# Nanobody variants against a halobacterial monooxygenase

The target is an antibiotic biosynthesis monooxygenase from Halobacteria.

Target sequence: MSGNGADDGDDLIVRVWHGWTDPEDADAYEQFLADPDDGLLATMSGEGFLGSDLLRRDAGEEVEFVTQIWFSNYDAVREFAGENYENAHVPEPARELLARWDDEATHYHCRASQRR

Starting nanobody, numbered sequentially along the chain: EVKLVESGGGLVQPGGSLRLSCAASGGIYRLPYMGWYRQTPGKQRDLVADILLRGYTNYGDSVKGRFTISRDNTKNTVYLQMNSLKPEDTAVYYCARIKISFNYDFSKSVDYWGQGTQVTVSS

Predicted structure:
């Protein structure tokens, strides 16, 4: 029995993207993304969107943020990101706060997950 | 809850100036976009200008060079300085909170409108 190959549609897909702020902009950027009422991540919708995590690492001269967006399959990824789904589209409010960011997002098949 | 209250509209001669103010409650400093729209009868509301938290601005083509949007985050207030006014600037001006959606286009939408303030430029 198997329906789960490496490119099989059964695996959850996580989209991972990195951005960096100067330290003085980090809290504003976090609020822009993750405010529970008004944050950008709270506005996500669509069939096959399963949730997101925002990770933060303060590293002295810069602060790194990682977004992890969970999708049921690549069709859901394409609905979110378009046909060239690896391209990262960075809106003006994020560009105002970010010092640098990745041009592309990376996609992974989730092979195992343990949460309590 | 966000509440937007405009003031500063009125009647002015062509070439004159007005300054609109929008007092926001409910945390204007937490939102990336605030803006001004305007509407003439029978038409949709058009963007006049918007402004981001750190002061980056965008303007509609018809007002570039004549209008200036600004914000004072300590007063939760957004301003529109309108200079060199023309009869075609006659409209109801609305303060707006602009939200973007995390989708393919990062589409913009207004989720709160003020009540509007009338600006009339009579020849």

Every structure and every effect on binding described here comes from computation, not from an experiment.

## Mutant 1: L53→K, Y104→L, F106→N

Together, L53→K, Y104→L and F106→N are predicted to impair binding severely. In the starting binder, L53 in CDR2 hydrogen-bonds through its backbone to target E96. In CDR3, Y104 lies against target F80, A81 and G82, and F106 against target L40, H89 and P91. The mutant cannot be placed reliably, so the loss of aromatic surface is only a plausible cause.

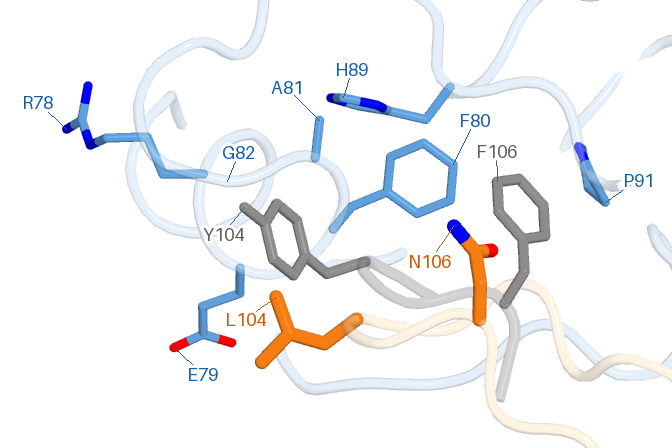
Y104→L and F106→N near target F80, A81, H89 and P91, with old side chains gray, new ones orange and target residues blue. Here and below, any dashes link polar atoms that lie close in one sampled model; the discussion ignores those that don't recur across predictions.

## Mutant 2: L52→F, Y104→G

With L52→F and Y104→G, the nanobody is predicted to bind far worse than the start. Binder L52 fits against the target helix at E92, P93 and E96, where a phenyl ring may be too bulky. Glycine at binder position 104 removes the side chain and may loosen CDR3. No dependable complex emerges to distinguish these explanations.

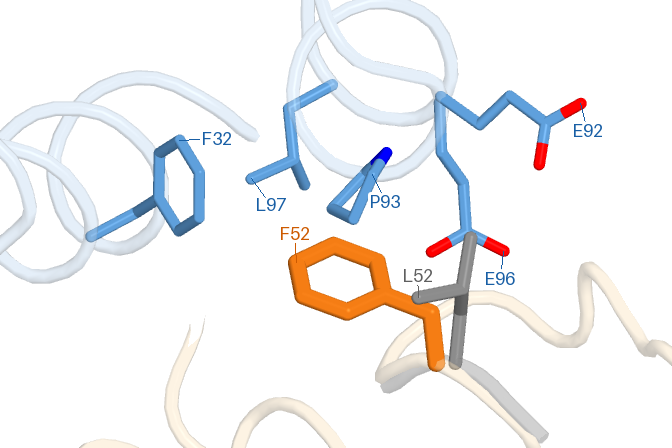
L52→F beside target E92, P93 and E96.

## Mutant 3: R97→Y, I100→L

The pair R97→Y and I100→L is predicted to diminish binding sharply. Binder R97 forms a salt bridge with target D38, which tyrosine cannot reproduce. Binder I100 occupies a hydrophobic patch of target F32, L40, P91 and P93, where leucine's different branching might fit less well. The mutant's placement is uncertain, and either edit could be responsible.

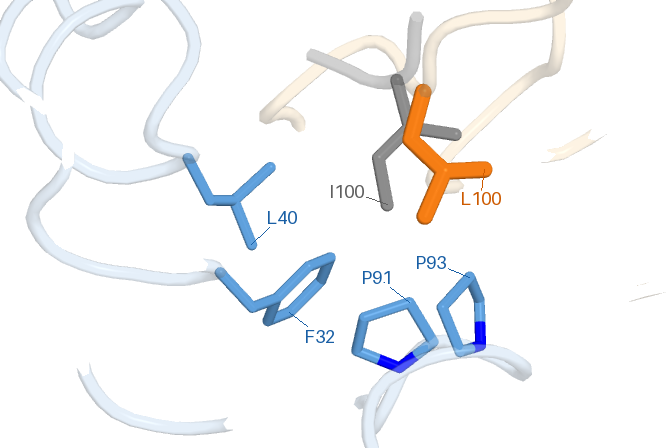
I100→L among target F32, L40, P91 and P93.

## Mutant 4: P32→F, F102→E

Combining P32→F with F102→E is predicted to be deleterious. Binder P32 touches target F32 and P93, while binder F102 nestles among target L40, L41, M44, I69 and F80. Burying a carboxylate in such nonpolar surroundings should be costly, though that is an inference: there is no trustworthy model of this complex, and the larger residue in CDR1 may also contribute.

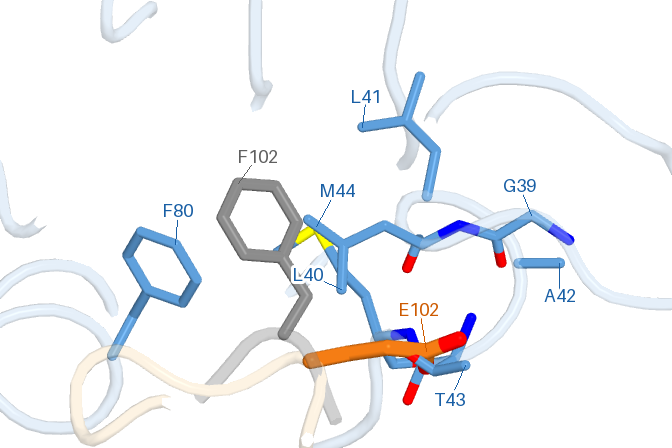
F102→E near target L40, L41, M44 and F80, with the mutant laid onto the earlier design's pose.

## Mutant 5: F106→W

On its own, F106→W is predicted to impair binding. Tryptophan keeps the phenylalanine's contacts with target L40, H89 and P91 and adds a hydrogen bond to the H89 backbone. The contacts therefore do not explain the loss, although the larger ring may be harder to accommodate.

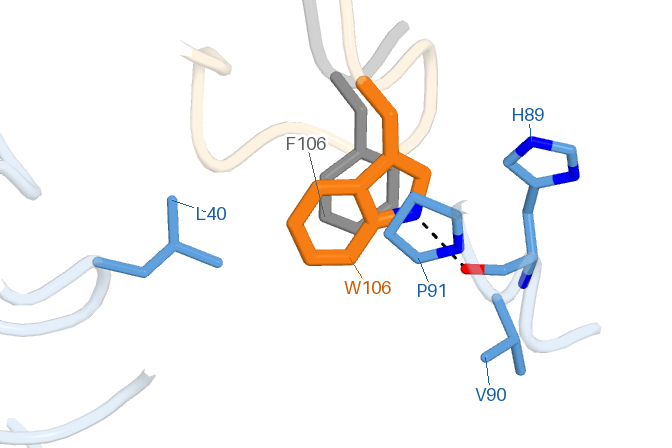
F106→W against target L40, H89, V90 and P91.

## Mutant 6: F106→Y

The edit F106→Y is predicted to be roughly neutral, and the start remains the running best. Tyrosine stays against target H89 and P91 and hydrogen-bonds to the H89 backbone, but loses touch with target L40. The polar gain may simply offset the hydrophobic loss.

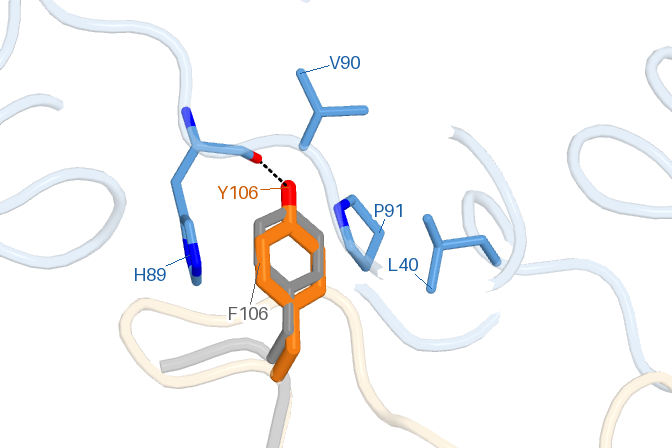
F106→Y against target L40, H89, V90 and P91.

## Mutant 7: Y29→F, R30→H

In CDR1, Y29→F and R30→H are predicted to improve binding, and both carry forward into a new running best. Binder R30 lies against target Q31 and forms a salt bridge with target D35; histidine gives up the bridge and only grazes Q31. Neither ring at binder position 29 makes a persistent contact. However, binder I28 and L31 now reach target Q31, suggesting that the benefit comes from how the whole loop settles.

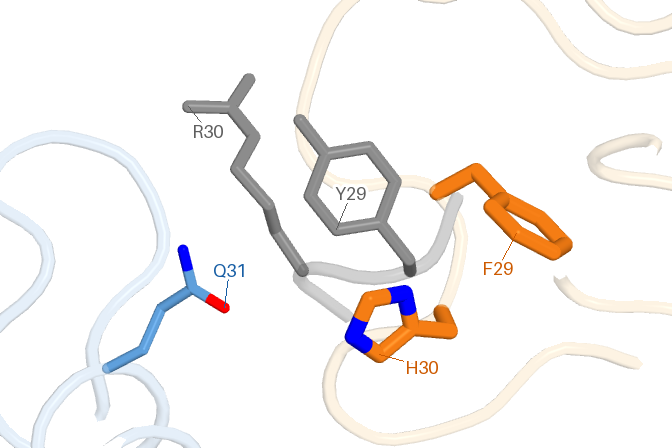
R30→H and Y29→F near target Q31, with the old binder laid onto the new pose.

## Mutant 8: F29→Y, H30→K

The mutant carrying F29→Y and H30→K is predicted to bind worse than the running best. The edited positions look much as before, with no lasting contact at 29 and only a brush with target Q31 at 30. What changes is that binder I28 and L31 leave Q31 again. This also points to the seating of CDR1, without showing which edit controls it.

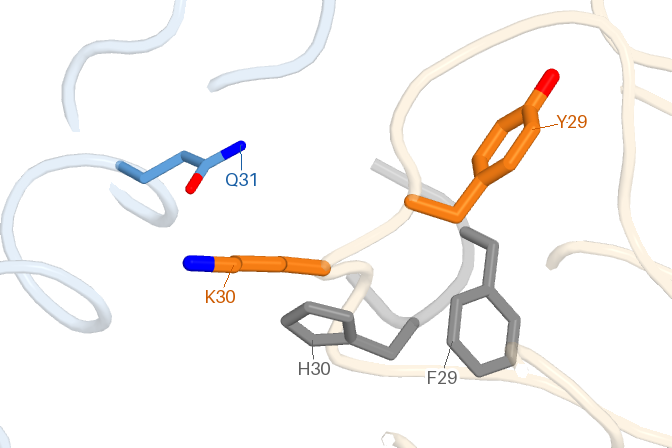
H30→K and F29→Y near target Q31, with the old binder laid onto the new pose.

## Mutant 9: H30→K, F102→Y, Y104→R

Taken together, H30→K, F102→Y and Y104→R are predicted to boost binding, and all three enter the running best. Binder K30 forms salt bridges with D35 and D38 in an acidic target loop. Binder F29 now rests on target D27, A28 and Q31, while binder I28 and L31 release Q31. Lysine makes no such bridges in mutant 8, so its role appears to depend on context.

In CDR3, Y102 keeps the backbone hydrogen bond to target T43 and the contacts with M44 and F80, trading those with L40, L41 and I69 for a hydrogen bond to the F80 backbone. Binder R104 gives up the tyrosine's packing and its backbone bond to target F80, and instead engages target E79 through a salt bridge and a hydrogen bond to its backbone. Better charge complementarity is a reasonable reading, but no single edit can be credited.

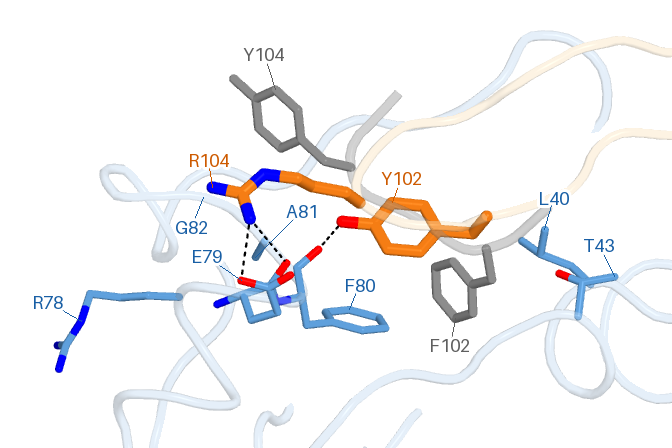
F102→Y and Y104→R near target T43, E79, F80 and A81.

## Mutant 10: L53→H, Y102→A, R104→K

The combination of L53→H, Y102→A and R104→K is predicted to be strongly deleterious. Alanine removes the ring that meets target M44 and F80, and lysine keeps the charge but may not match arginine's geometry at target E79. Binder L53 bonds to target E96 through its backbone, which histidine could in principle preserve. The missing ring is a natural suspect, but the edits are not separated and the binding mode is unresolved.

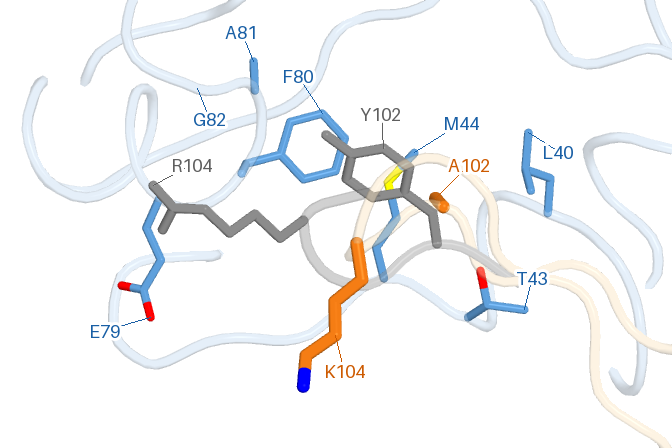
Y102→A and R104→K near target T43, M44, E79 and F80.

## Mutant 11: R54→H

The single edit R54→H is predicted to diminish binding. Binder R54 spans two target helices, lying along E96 and L97 while forming a salt bridge with D25 and a hydrogen bond to the E24 backbone. Histidine retains the E96 and L97 contacts and hydrogen-bonds to D25, but loses both the salt bridge and the link to E24. Arginine's reach and charge probably both matter here.

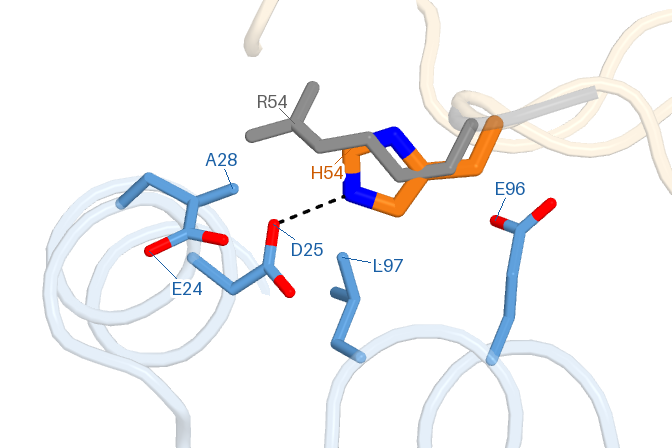
R54→H between target E24, D25, E96 and L97.

## Mutant 12: P32→I

With P32→I, the nanobody is predicted to bind better, and this becomes the running best. Binder P32 touches the target in the starting design but has no stable contact by this stage. Isoleucine reaches the ring of target F32, and this hydrophobic contact plausibly accounts for the gain, though removing proline may also relax the loop. Elsewhere, binder R104 loses its hydrogen bond to the target E79 backbone but keeps the salt bridge.

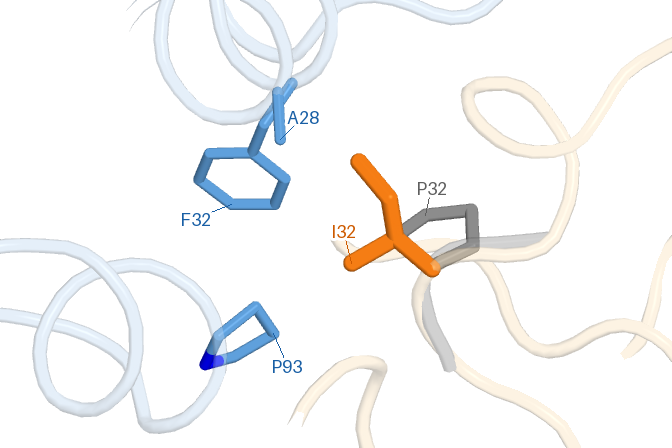
P32→I near target A28, F32 and P93.

## Mutant 13: R104→P

Introducing R104→P is predicted to impair binding. The salt bridge to target E79 gives way to a contact between proline and target F80. Nearby, binder I100 and Y102 both gain contact with target L40, but I100 leaves target F32 and Y102 loses its hydrogen bond to the F80 backbone. The cost may reflect both the lost charge and a reshaped CDR3.

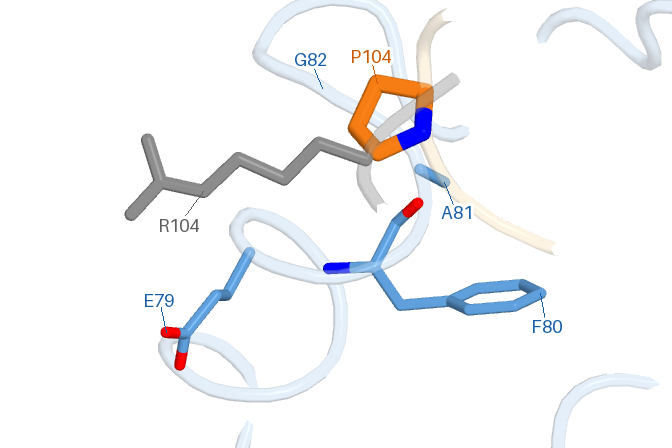
R104→P beside target E79, F80, A81 and G82.

## Mutant 14: L52→R

The L52→R mutant is predicted to bind far worse. Arginine forms a salt bridge with target E92 and still touches E96, but loses leucine's contact with target P93. Binder F29 shifts toward target F32 and D35, and binder I32 picks up P93. Meanwhile, binder K30 loses its bridge to target D35, and binder R54 its bond to target E24. The new ion pair apparently cannot compensate for disturbing a compact hydrophobic fit.

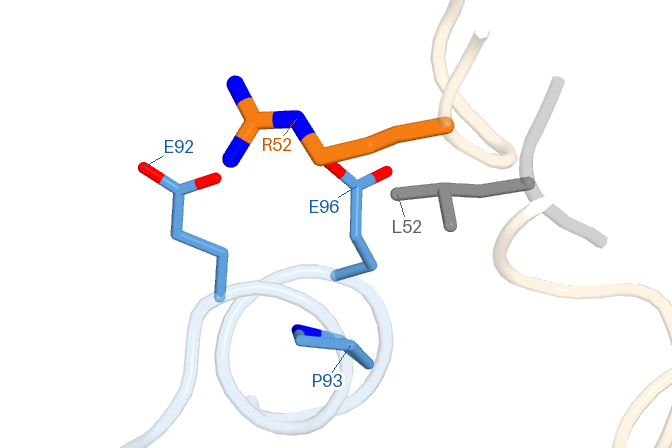
L52→R against target E92, P93 and E96.

## Mutant 15: R54→S, F106→Y

Pairing R54→S with F106→Y is predicted to diminish binding greatly. Serine hydrogen-bonds to target E96 but lacks arginine's contacts with E24, D25 and L97, and binder G55 and Y56 lose their backbone bonds to E96. Binder Y106 again exchanges target L40 for a hydrogen bond to the H89 backbone. Since that exchange is about neutral in mutant 6, serine is the likelier cause, although the backgrounds differ.

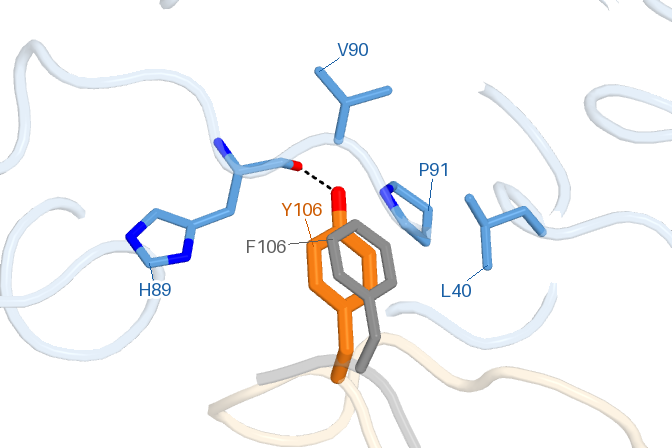
F106→Y near target L40, H89, V90 and P91.

## Mutant 16: K30→P, I100→D

Jointly, K30→P and I100→D are predicted to be highly deleterious. Proline cannot maintain the lysine's salt bridges to target D35 and D38, and aspartate puts a charge where isoleucine meets the nonpolar target F32 and P93. Either change could be damaging, and the modelled complex is too uncertain to apportion the loss.

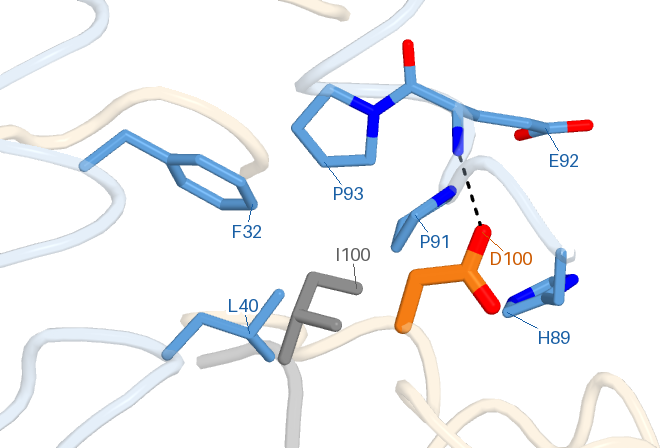
I100→D near target F32, L40, P91 and P93.

## The best design and what the target favors

Mutant 12 is the best overall and is predicted to bind far better than the start. Its net edits are Y29→F, R30→K, P32→I, F102→Y and Y104→R.

Final sequence: EVKLVESGGGLVQPGGSLRLSCAASGGIFKLIYMGWYRQTPGKQRDLVADILLRGYTNYGDSVKGRFTISRDNTKNTVYLQMNSLKPEDTAVYYCARIKISYNRDFSKSVDYWGQGTQVTVSS

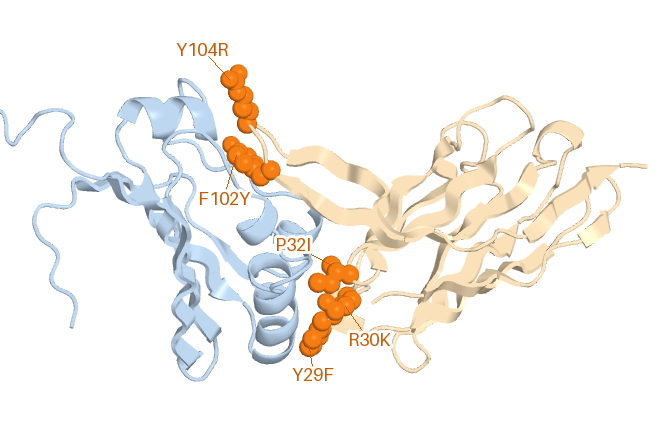
The whole final complex, with the target pale blue, the binder pale orange and the side chains that differ from the start as orange spheres.

The predictions favor well-fitted hydrophobic side chains against the target's nonpolar surface. Binder I32, L52 and I100 supply aliphatic contacts around target F32 and P93. Aromatic rings suit binder position 102, against target M44 and F80, and position 106, against target H89 and P91, where phenylalanine and tyrosine fare alike. Binder F29 covers the target helix at D27, A28 and Q31, though its contribution is never isolated.

Around these contacts, the models favor long, basic side chains facing the target's acids: binder K30 at D35 and D38, R54 at D25, R97 at D38 and R104 at E79. Single edits support R54 and R104, whereas the evidence for K30 and R97 comes from combined edits. The CDR2 backbone from L53 to Y56 also hydrogen-bonds to target E96, an arrangement that appears worth preserving.

The predictions argue against arginine at binder position 52, shorter side chains at 54, proline at 104 and tryptophan at 106. Less directly, they disfavor acids at 100 or 102 and loss of the ring at 102. An added hydrogen bond or salt bridge is not enough to improve predicted binding, and should be weighed against the packing and loop contacts it displaces.